The target was alkaline shock protein 23 from Bacillales.

Target sequence: MVEAIKNNEVEVHKNSLTFDDQVIKKITGIAANDVDGILALEGGFISGLTDKFKSKGDITKGINVEVGEKQVAIDLVATVEYGKSIPAIFEAVVAKIEGAIAQMTGLQVVEVNLNVSDVKTKREFESEIASKAEPVESGRVS

Starting nanobody, numbered sequentially along the chain: QVQLQESGGGLVQAGGSLRLSCAASGNIFSLGLMGWYRQAPGKEREFVAAIKRSGNTFYADSVKGRFTISRDNAKNTVYLQMNSLKPEDTAVYYCASLSSGYWGQGTQVTVSS

Predicted structure:
């Protein structure tokens, strides 16, 4: 390690700001879920409702990131709503993610890839939410 | 960690209206899909309504046209406007963060005939 040289009236301080992948994934997940037409990200669906009081959903499922010192690449997998323009959803997702990442972290998003793994009607999604809320048979509750 | 607190429950006559509120606090990153569920005595908990952060809404068939879910993202609060209430709407109403699996403690709604 090179020690700071104060004789030249130069003081070198090493301050750094870094972001764990999980932080970038959370920002990304919130931003993507704010887009009309995104029903769910892969694995971000309501898994916790089958274990009524103990399960946690994970908003970062279906999100992979590559985080560098200045740049981020993002891969998403999502279920979209039938009848919405998927290209328009994609453009909105990119804009929301780029804006959120830049504003909160100062990193530049250089790539966003969206894989649409499923398309569901609003009614299909409502039925899934309703069925996952039903109690499971259990002798134990928290 | 997210904490959810319901309010606005109470006793109301059939045909009346009631507005429930759900205030969220803590780690707000978990608030993507929020919703209301209800459980009547001796019955299973059932879905009522849900809303995405975008404002997109989803309803159970039994409440469509009578209930309206909304949210104020700046206040981290979700609302359920219940109109044309019926005795069968009597239940404990729970707020939930469906994307993260957190639940509130519930608020009682009783609709008298």
């Amino acid at each position: 390690m090179v020690e700071a040289i104060k004789n030249n009236e130069v003081e070198v301080h090493k301050n750094s700001l870094t972001f764990d992948d999980q932080v970038i994934k959370k920002i990304t997940g919130i931003a993507a879920n704010d887009v009309d037409g995104i029903l769910a990200l892969e694995g971000g669906f309501i898994s916790g409702l089958t274990d009524k009081f103990k399960s946690k959903g994970d908003i970062t499922k279906g999100i992979n990131v590559e985080v560098g010192e200045k740049q981020v690449a993002i891969d998403l997998v999502a279920t979209v709503e039938y009848g919405k323009s998927i290209p328009a959803i994609f453009e909105a997702v990119v804009a929301k993610i780029e804006g959120a990442i830049a504003q909160m972290t100062g990193l530049q998003v250089v790539e966003v890839n969206l894989n649409v793994s499923d398309v569901k009607t609003k009614r299909e999604f409502e039925s899934e939410i309703a069925s996952k809320a039903e109690p499971v048979e259990s002798g134990r509750v928290s | 960690q997210v904490q959810l607190q319901e309010s606005g429950g109470g006793l109301v006559q059939a045909g009346g209206s009631l507005r429930l509120s759900c205030a969220a606090s803590g780690n707000i990153f978990s608030l993507g899909l929020m919703g209301w569920y209800r459980q009547a005595p001796g019955k299973e908990r059932e879905f009522v309504a849900a809303i995405k952060r975008s404002g997109n809404t989803f309803y159970a068939d039994s409440v469509k046209g009578r209930f309206t879910i909304s949210r104020d993202n700046a206040k981290n609060t979700v609302y359920l406007q219940m109109n044309s209430l019926k005795p069968e709407d009597t239940a404990v109403y729970y707020c939930a963060s469906l994307s993260s699996g957190y639940w509130g403690q519930g608020t009682q709604v009783t609709v008298s005939s």

All structures and binding outcomes described here were predicted computationally, and none was measured.

## Round 1: position 58

When it came to F to A at position 58, predicted binding was much worse than for the starting design, the first reference. In CDR2, F58 had rested against the target's L39 and the helical residues K122, F125 and E126. The alanine variant could not be placed reliably on the target, suggesting that a methyl group could not replace the ring's broad contact.

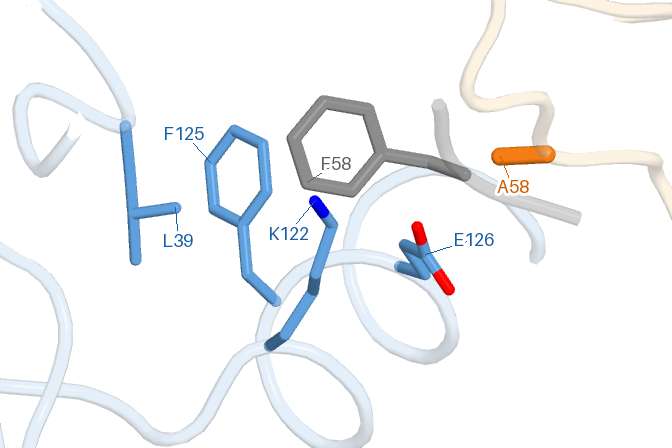
F to A at binder position 58, with the old side chain in gray, the new one in orange and the target's L39, K122, F125 and E126 in blue. Dashes in these pictures mark polar contacts in a single prediction; a bond that most other predictions lack is treated as absent in the text.

## Round 2: positions 54 and 99

Together, S to N at position 54 and S to N at position 99 were a predicted gain for binding, and the variant became the reference. In CDR2, N54 kept the serine's contact with target D34 and added a hydrogen bond to its backbone, while position 99 in CDR3 remained peripheral. Binder K52 gained a hydrogen bond to the backbone of target N33, although binder N56 lost its bonds to target E81 and K122. The longer amide at 54 may have helped, but neither mutation was tested alone.

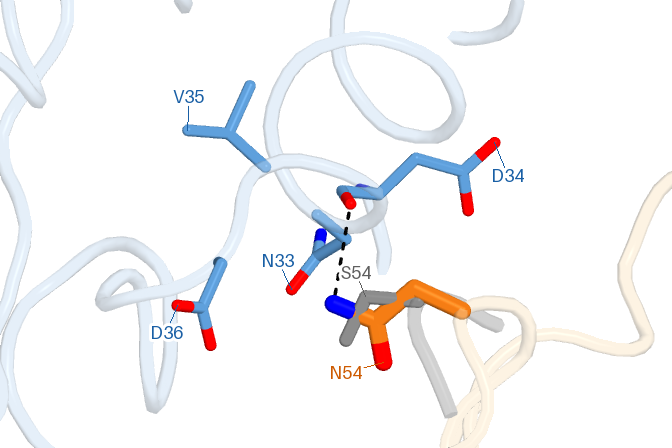
S to N at binder position 54, beside target N33, D34, V35 and D36.

## Round 3: position 33

With L to R at position 33, the modelled binder appeared to bind much less tightly than the reference. This CDR1 leucine had lain against target I46, and the arginine variant yielded no dependable pose. A charged group was probably costly to bury against such a nonpolar surface.

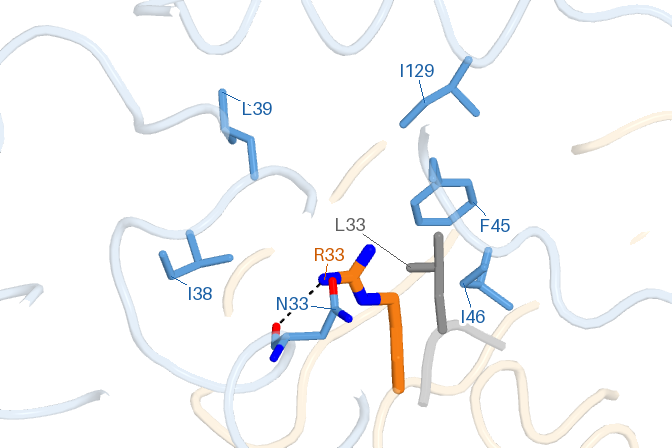
L to R at binder position 33, with target N33, I38, L39, F45, I46 and I129.

## Round 4: positions 33 and 58

In this model, L to M at position 33 with F to M at position 58 left the binder far worse at binding. In the reference, L33 met target I46, and F58 covered a patch that now included target I129. No convincing complex emerged for the variant. Both replacements were nonpolar but flexible, so shape may have mattered as well as hydrophobicity.

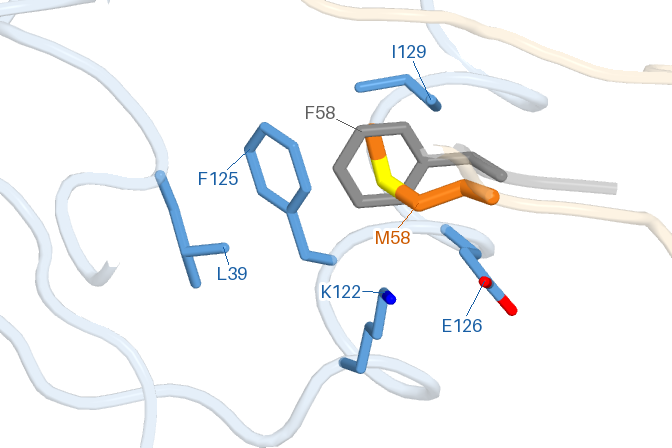
F to M at binder position 58, with target L39, K122, F125, E126 and I129.

## Round 5: position 32

As for G to L at position 32, predicted binding improved, and the mutation joined the reference. The CDR1 glycine had made no consistent contact, whereas leucine reached the target's F45 and I59, plausibly filling an unused hydrophobic space. Nearby, binder I28 gained contact with target I30 as binder R53 lost it, and binder N56 recovered its hydrogen bond to target K122.

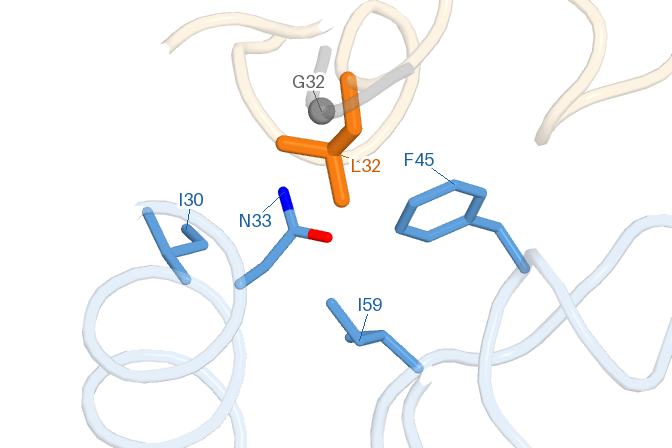
G to L at binder position 32, among target I30, N33, F45 and I59.

## Round 6: positions 58 and 98

Combining F to K at position 58 with L to N at position 98 was a large predicted loss for binding. Both original residues had touched target I129, L98 doing so from CDR3, and the variant's placement was uncertain. Bringing a charge and a polar amide to this hydrophobic surface was a likely cause, though their effects could not be separated.

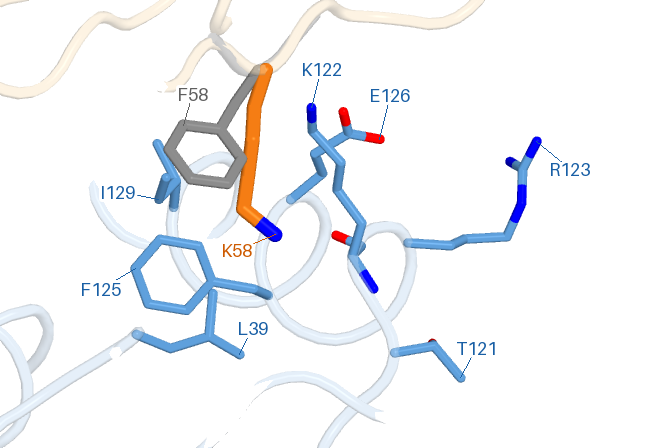
F to K at binder position 58, with the variant laid onto the earlier design's pose near target L39, K122, F125, E126 and I129.

## Round 7: positions 29, 58, 99 and 100

With F to W at position 29, F to M at position 58, N to L at position 99 and S to E at position 100, the binder was predicted to bind less tightly. W29 kept target K26 but exchanged target I30 for I59. M58 retained the target's F125, E126 and I129 while losing L39 and K122, and binder K64 lost its salt bridge to E126. L99 still touched target F45 and added a backbone hydrogen bond with target G57; E100 stayed marginal. Reduced coverage at 58 may have outweighed the additions, but no mutation was isolated.

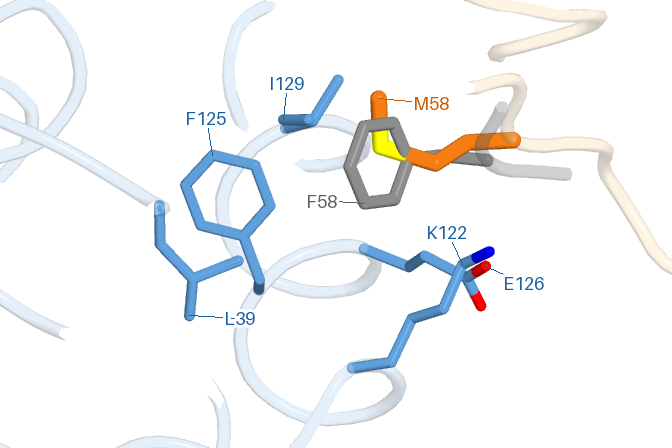
F to M at binder position 58, shown against target L39, K122, F125, E126 and I129.

## Round 8: positions 54, 58, 99 and 100

In this model, N to D at position 54, F to V at position 58, N to D at position 99 and S to A at position 100 left the binder far worse at binding. No trustworthy pose was found. The aspartates replaced neutral residues beside the target's acidic D34 and nonpolar F45, risking repulsion and charge burial respectively. Valine removed the ring at 58, while S100 had little contact to lose. Several of these changes could have contributed.

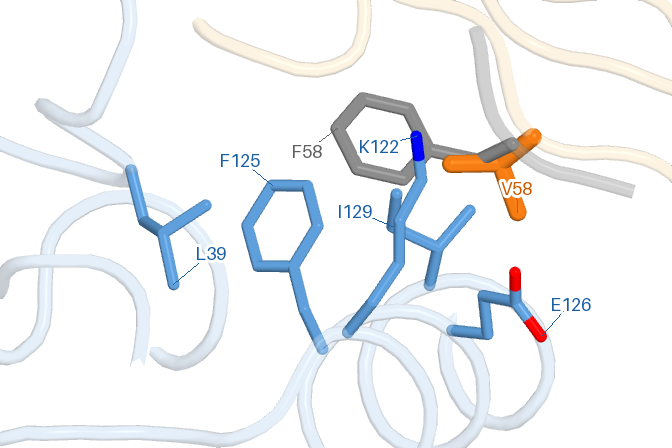
F to V at binder position 58, with target L39, K122, F125, E126 and I129.

## Round 9: positions 29, 33, 53 and 100

When it came to F to Y at position 29, L to F at position 33, R to W at position 53 and S to A at position 100, predicted binding worsened. Y29 added target I59 to its contacts, F33 extended from target F45 to I46, F125 and I129, and A100 remained peripheral. However, W53 only grazed target D34, with which the CDR2 arginine had formed a salt bridge, and binder K52 lost its bond to the backbone of target N33. The added aromatic contact apparently did not offset the polar losses.

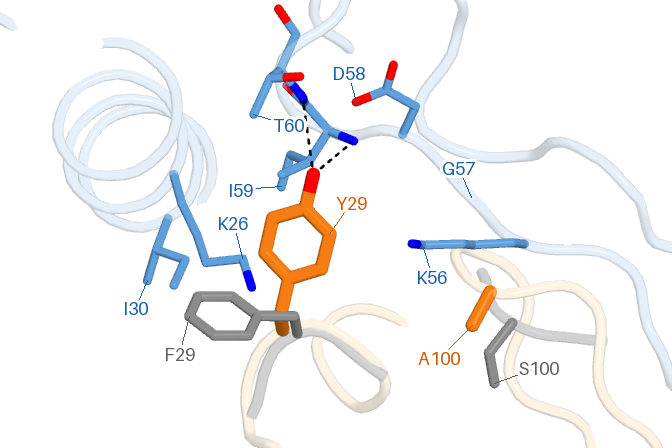
F to Y at binder position 29 and S to A at position 100, with target K26, I30, K56, G57 and I59.

## Round 10: positions 53 and 102

The pairing of R to M at position 53 and Y to A at position 102 was a predicted loss for binding. Uncharged M53 gave up the salt bridge to target D34 and found no lasting partner. Position 102 in CDR3 had no stable contact before or after, making the lost arginine the likelier explanation.

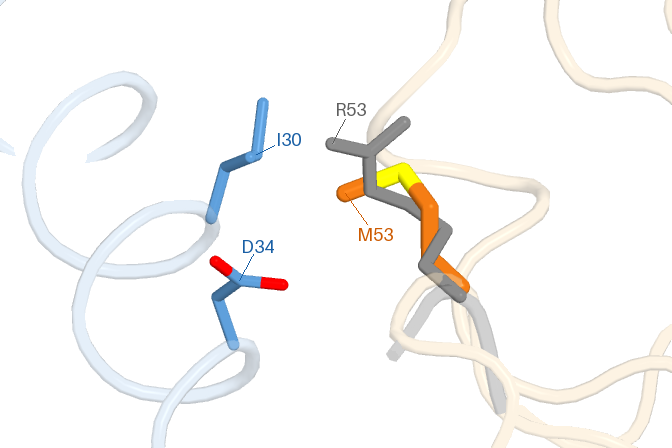
R to M at binder position 53, near target I30 and D34.

## Round 11: position 58

With F to V at position 58 alone, the modelled binder appeared to bind much less tightly. Valine touched target F125 and E126 but no longer reached L39, K122 or I129. The hydrogen bonds from binder N56 to target K122 and from the binder's Y59 backbone to target E126 also disappeared. The ring thus seemed to support neighbouring polar contacts as well as its own.

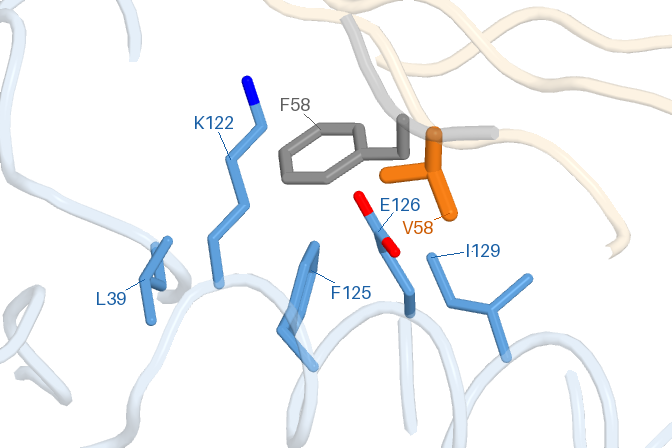
F to V at binder position 58, facing target L39, K122, F125, E126 and I129.

## Round 12: position 58

In this model, F to R at position 58 left the binder far worse at binding. Arginine formed a salt bridge with target E126, but approached the like-charged target R123 and lost the ring's contacts with L39, F125 and I129. The binder shifted, and its framework residues Y37 and F47 lost their interactions with target I129. The new ion pair seemed poor compensation for the hydrophobic contact surrendered.

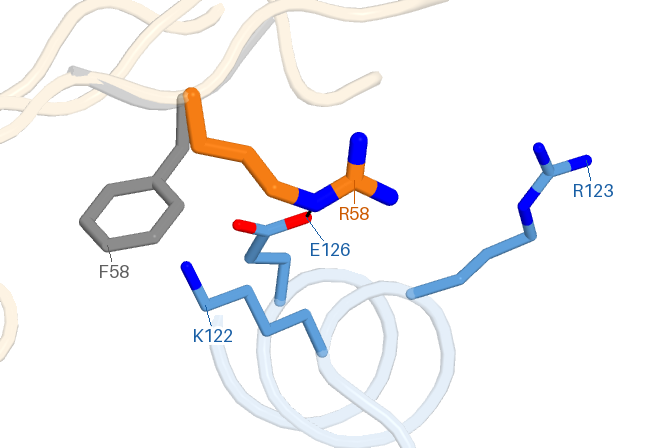
F to R at binder position 58, with the old binder laid onto the new pose beside target K122, R123 and E126.

## Round 13: positions 50 and 58

As for A to I at position 50 with F to H at position 58, predicted binding fell sharply. Position 50 in CDR2 only brushed target I129 in either form. H58 kept the target's K122, F125 and E126, hydrogen bonding to the last, but lost L39 and I129, and the pose moved. A smaller, more polar ring was probably an inadequate substitute, although an effect of I50 could not be excluded.

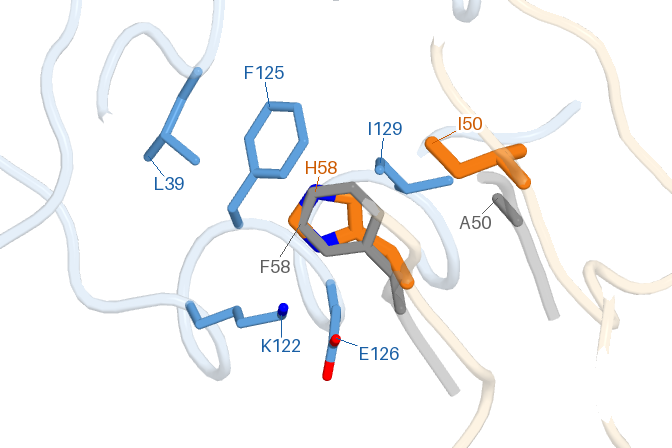
F to H at binder position 58 and A to I at position 50, with target L39, K122, F125, E126 and I129.

## Round 14: position 58

The mutation F to P at position 58 was a large predicted loss for binding, and the variant had no reliable placement. Proline could hardly span the patch from target L39 to I129 as phenylalanine had, and its constrained backbone may also have distorted the end of CDR2.

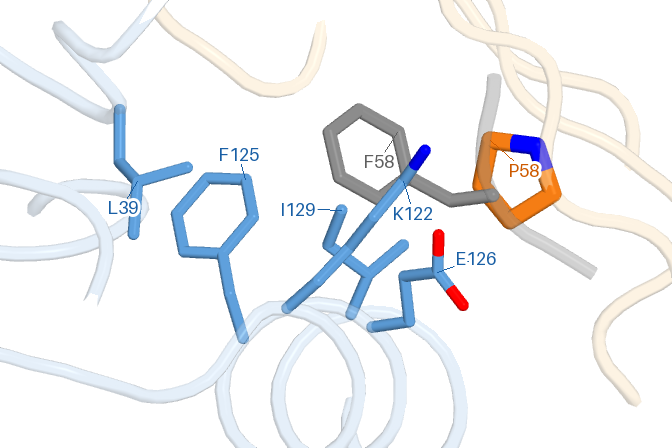
F to P at binder position 58, with target L39, K122, F125, E126 and I129.

## Round 15: position 53

With R to N at position 53, the binder was predicted to bind less tightly. The shorter, neutral asparagine lost the salt bridge and only skimmed the target's I30, N33 and D34. This single mutation agreed with the tryptophan and methionine variants in suggesting that a long, positive side chain suited target D34.

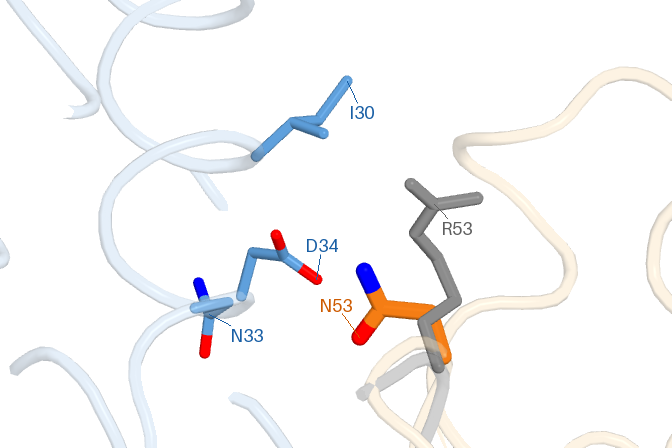
R to N at binder position 53, near target I30, N33 and D34.

## Round 16: positions 28, 30, 98 and 100

In this model, I to T at position 28, S to I at position 30, L to I at position 98 and S to T at position 100 left the binder better at binding, and all were carried into the reference. In CDR1, T28 relinquished target I30, while the binder's new I30 reached target I59, which serine had not. In CDR3, I98 kept target I129 and added F45, and the previously marginal position 100 formed a backbone hydrogen bond with target G57. Binder L33 also gained target F125. Broader nonpolar coverage was a plausible explanation, but the credit belonged to the set.

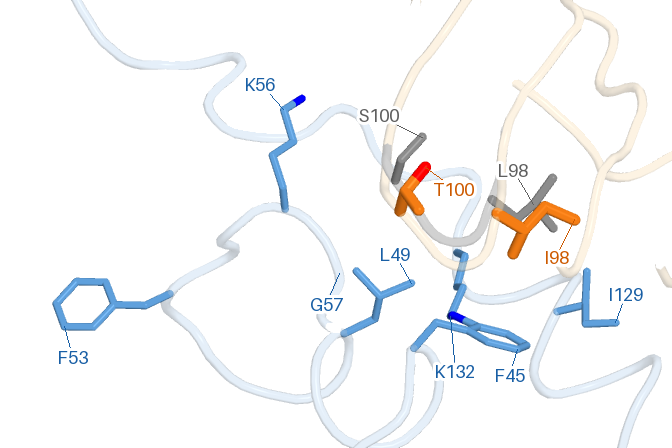
L to I at binder position 98 and S to T at position 100, with target F45, L49, F53, K56, G57, I129 and K132.

## Round 17: positions 30, 52, 98 and 102

When it came to I to F at position 30, K to M at position 52, I to V at position 98 and Y to L at position 102, predicted binding was much worse. K52 in CDR2 had hydrogen bonded to the backbone of target N33, I38 and L39, whereas methionine, lacking the amino group, merely rested against L39. V98 exchanged target F45 and I129 for K132, and L102 lost the tyrosine's contact with target K56. F30 kept target I59 and added K26. The losses at 52 and 98 seemed the likeliest causes, though neither was isolated.

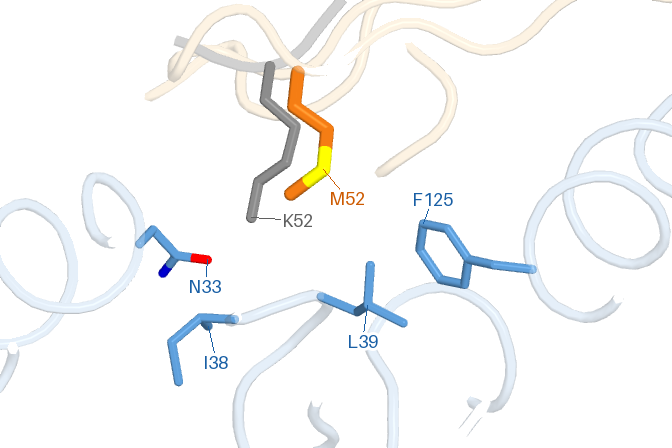
K to M at binder position 52, with target N33, I38, L39 and F125.

## The resulting design and the target's preferences

The best design came from round 16 and combined its mutations with those of rounds 2 and 5. It was predicted to bind far better than the starting nanobody, with a confidently modelled interface.

Final sequence: QVQLQESGGGLVQAGGSLRLSCAASGNTFILLLMGWYRQAPGKEREFVAAIKRNGNTFYADSVKGRFTISRDNAKNTVYLQMNSLKPEDTAVYYCASINTGYWGQGTQVTVSS

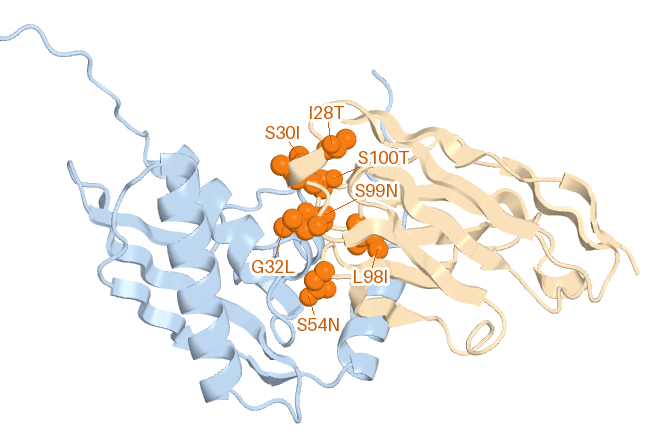
The whole final complex, with the target in pale blue, the binder in pale orange and side chains that differ from the start as orange spheres.

The predictions most clearly favored phenylalanine at binder position 58, against the target helix bearing K122, F125, E126 and I129. Every variant lacking it fared worse, whether the replacement was small, flexible, polar or charged. They also favored aliphatic residues at binder positions 30, 32, 33 and 98, which together covered the target's I59, F45, F125 and I129. Of these, only leucine at 32 was isolated as a gain.

Around target residues 33 to 39, the preference was polar: binder K52 donating hydrogen bonds to the backbone, R53 pairing with D34, and N54 bonding to that residue's backbone. The evidence for K52 and N54 came only from combined mutations. Overall, the predictions favored filling unused nonpolar space while preserving these interactions, and avoiding a charge at 33, the loss of positive charge at 52 or 53, and any trade of the ring at 58 for a new polar contact.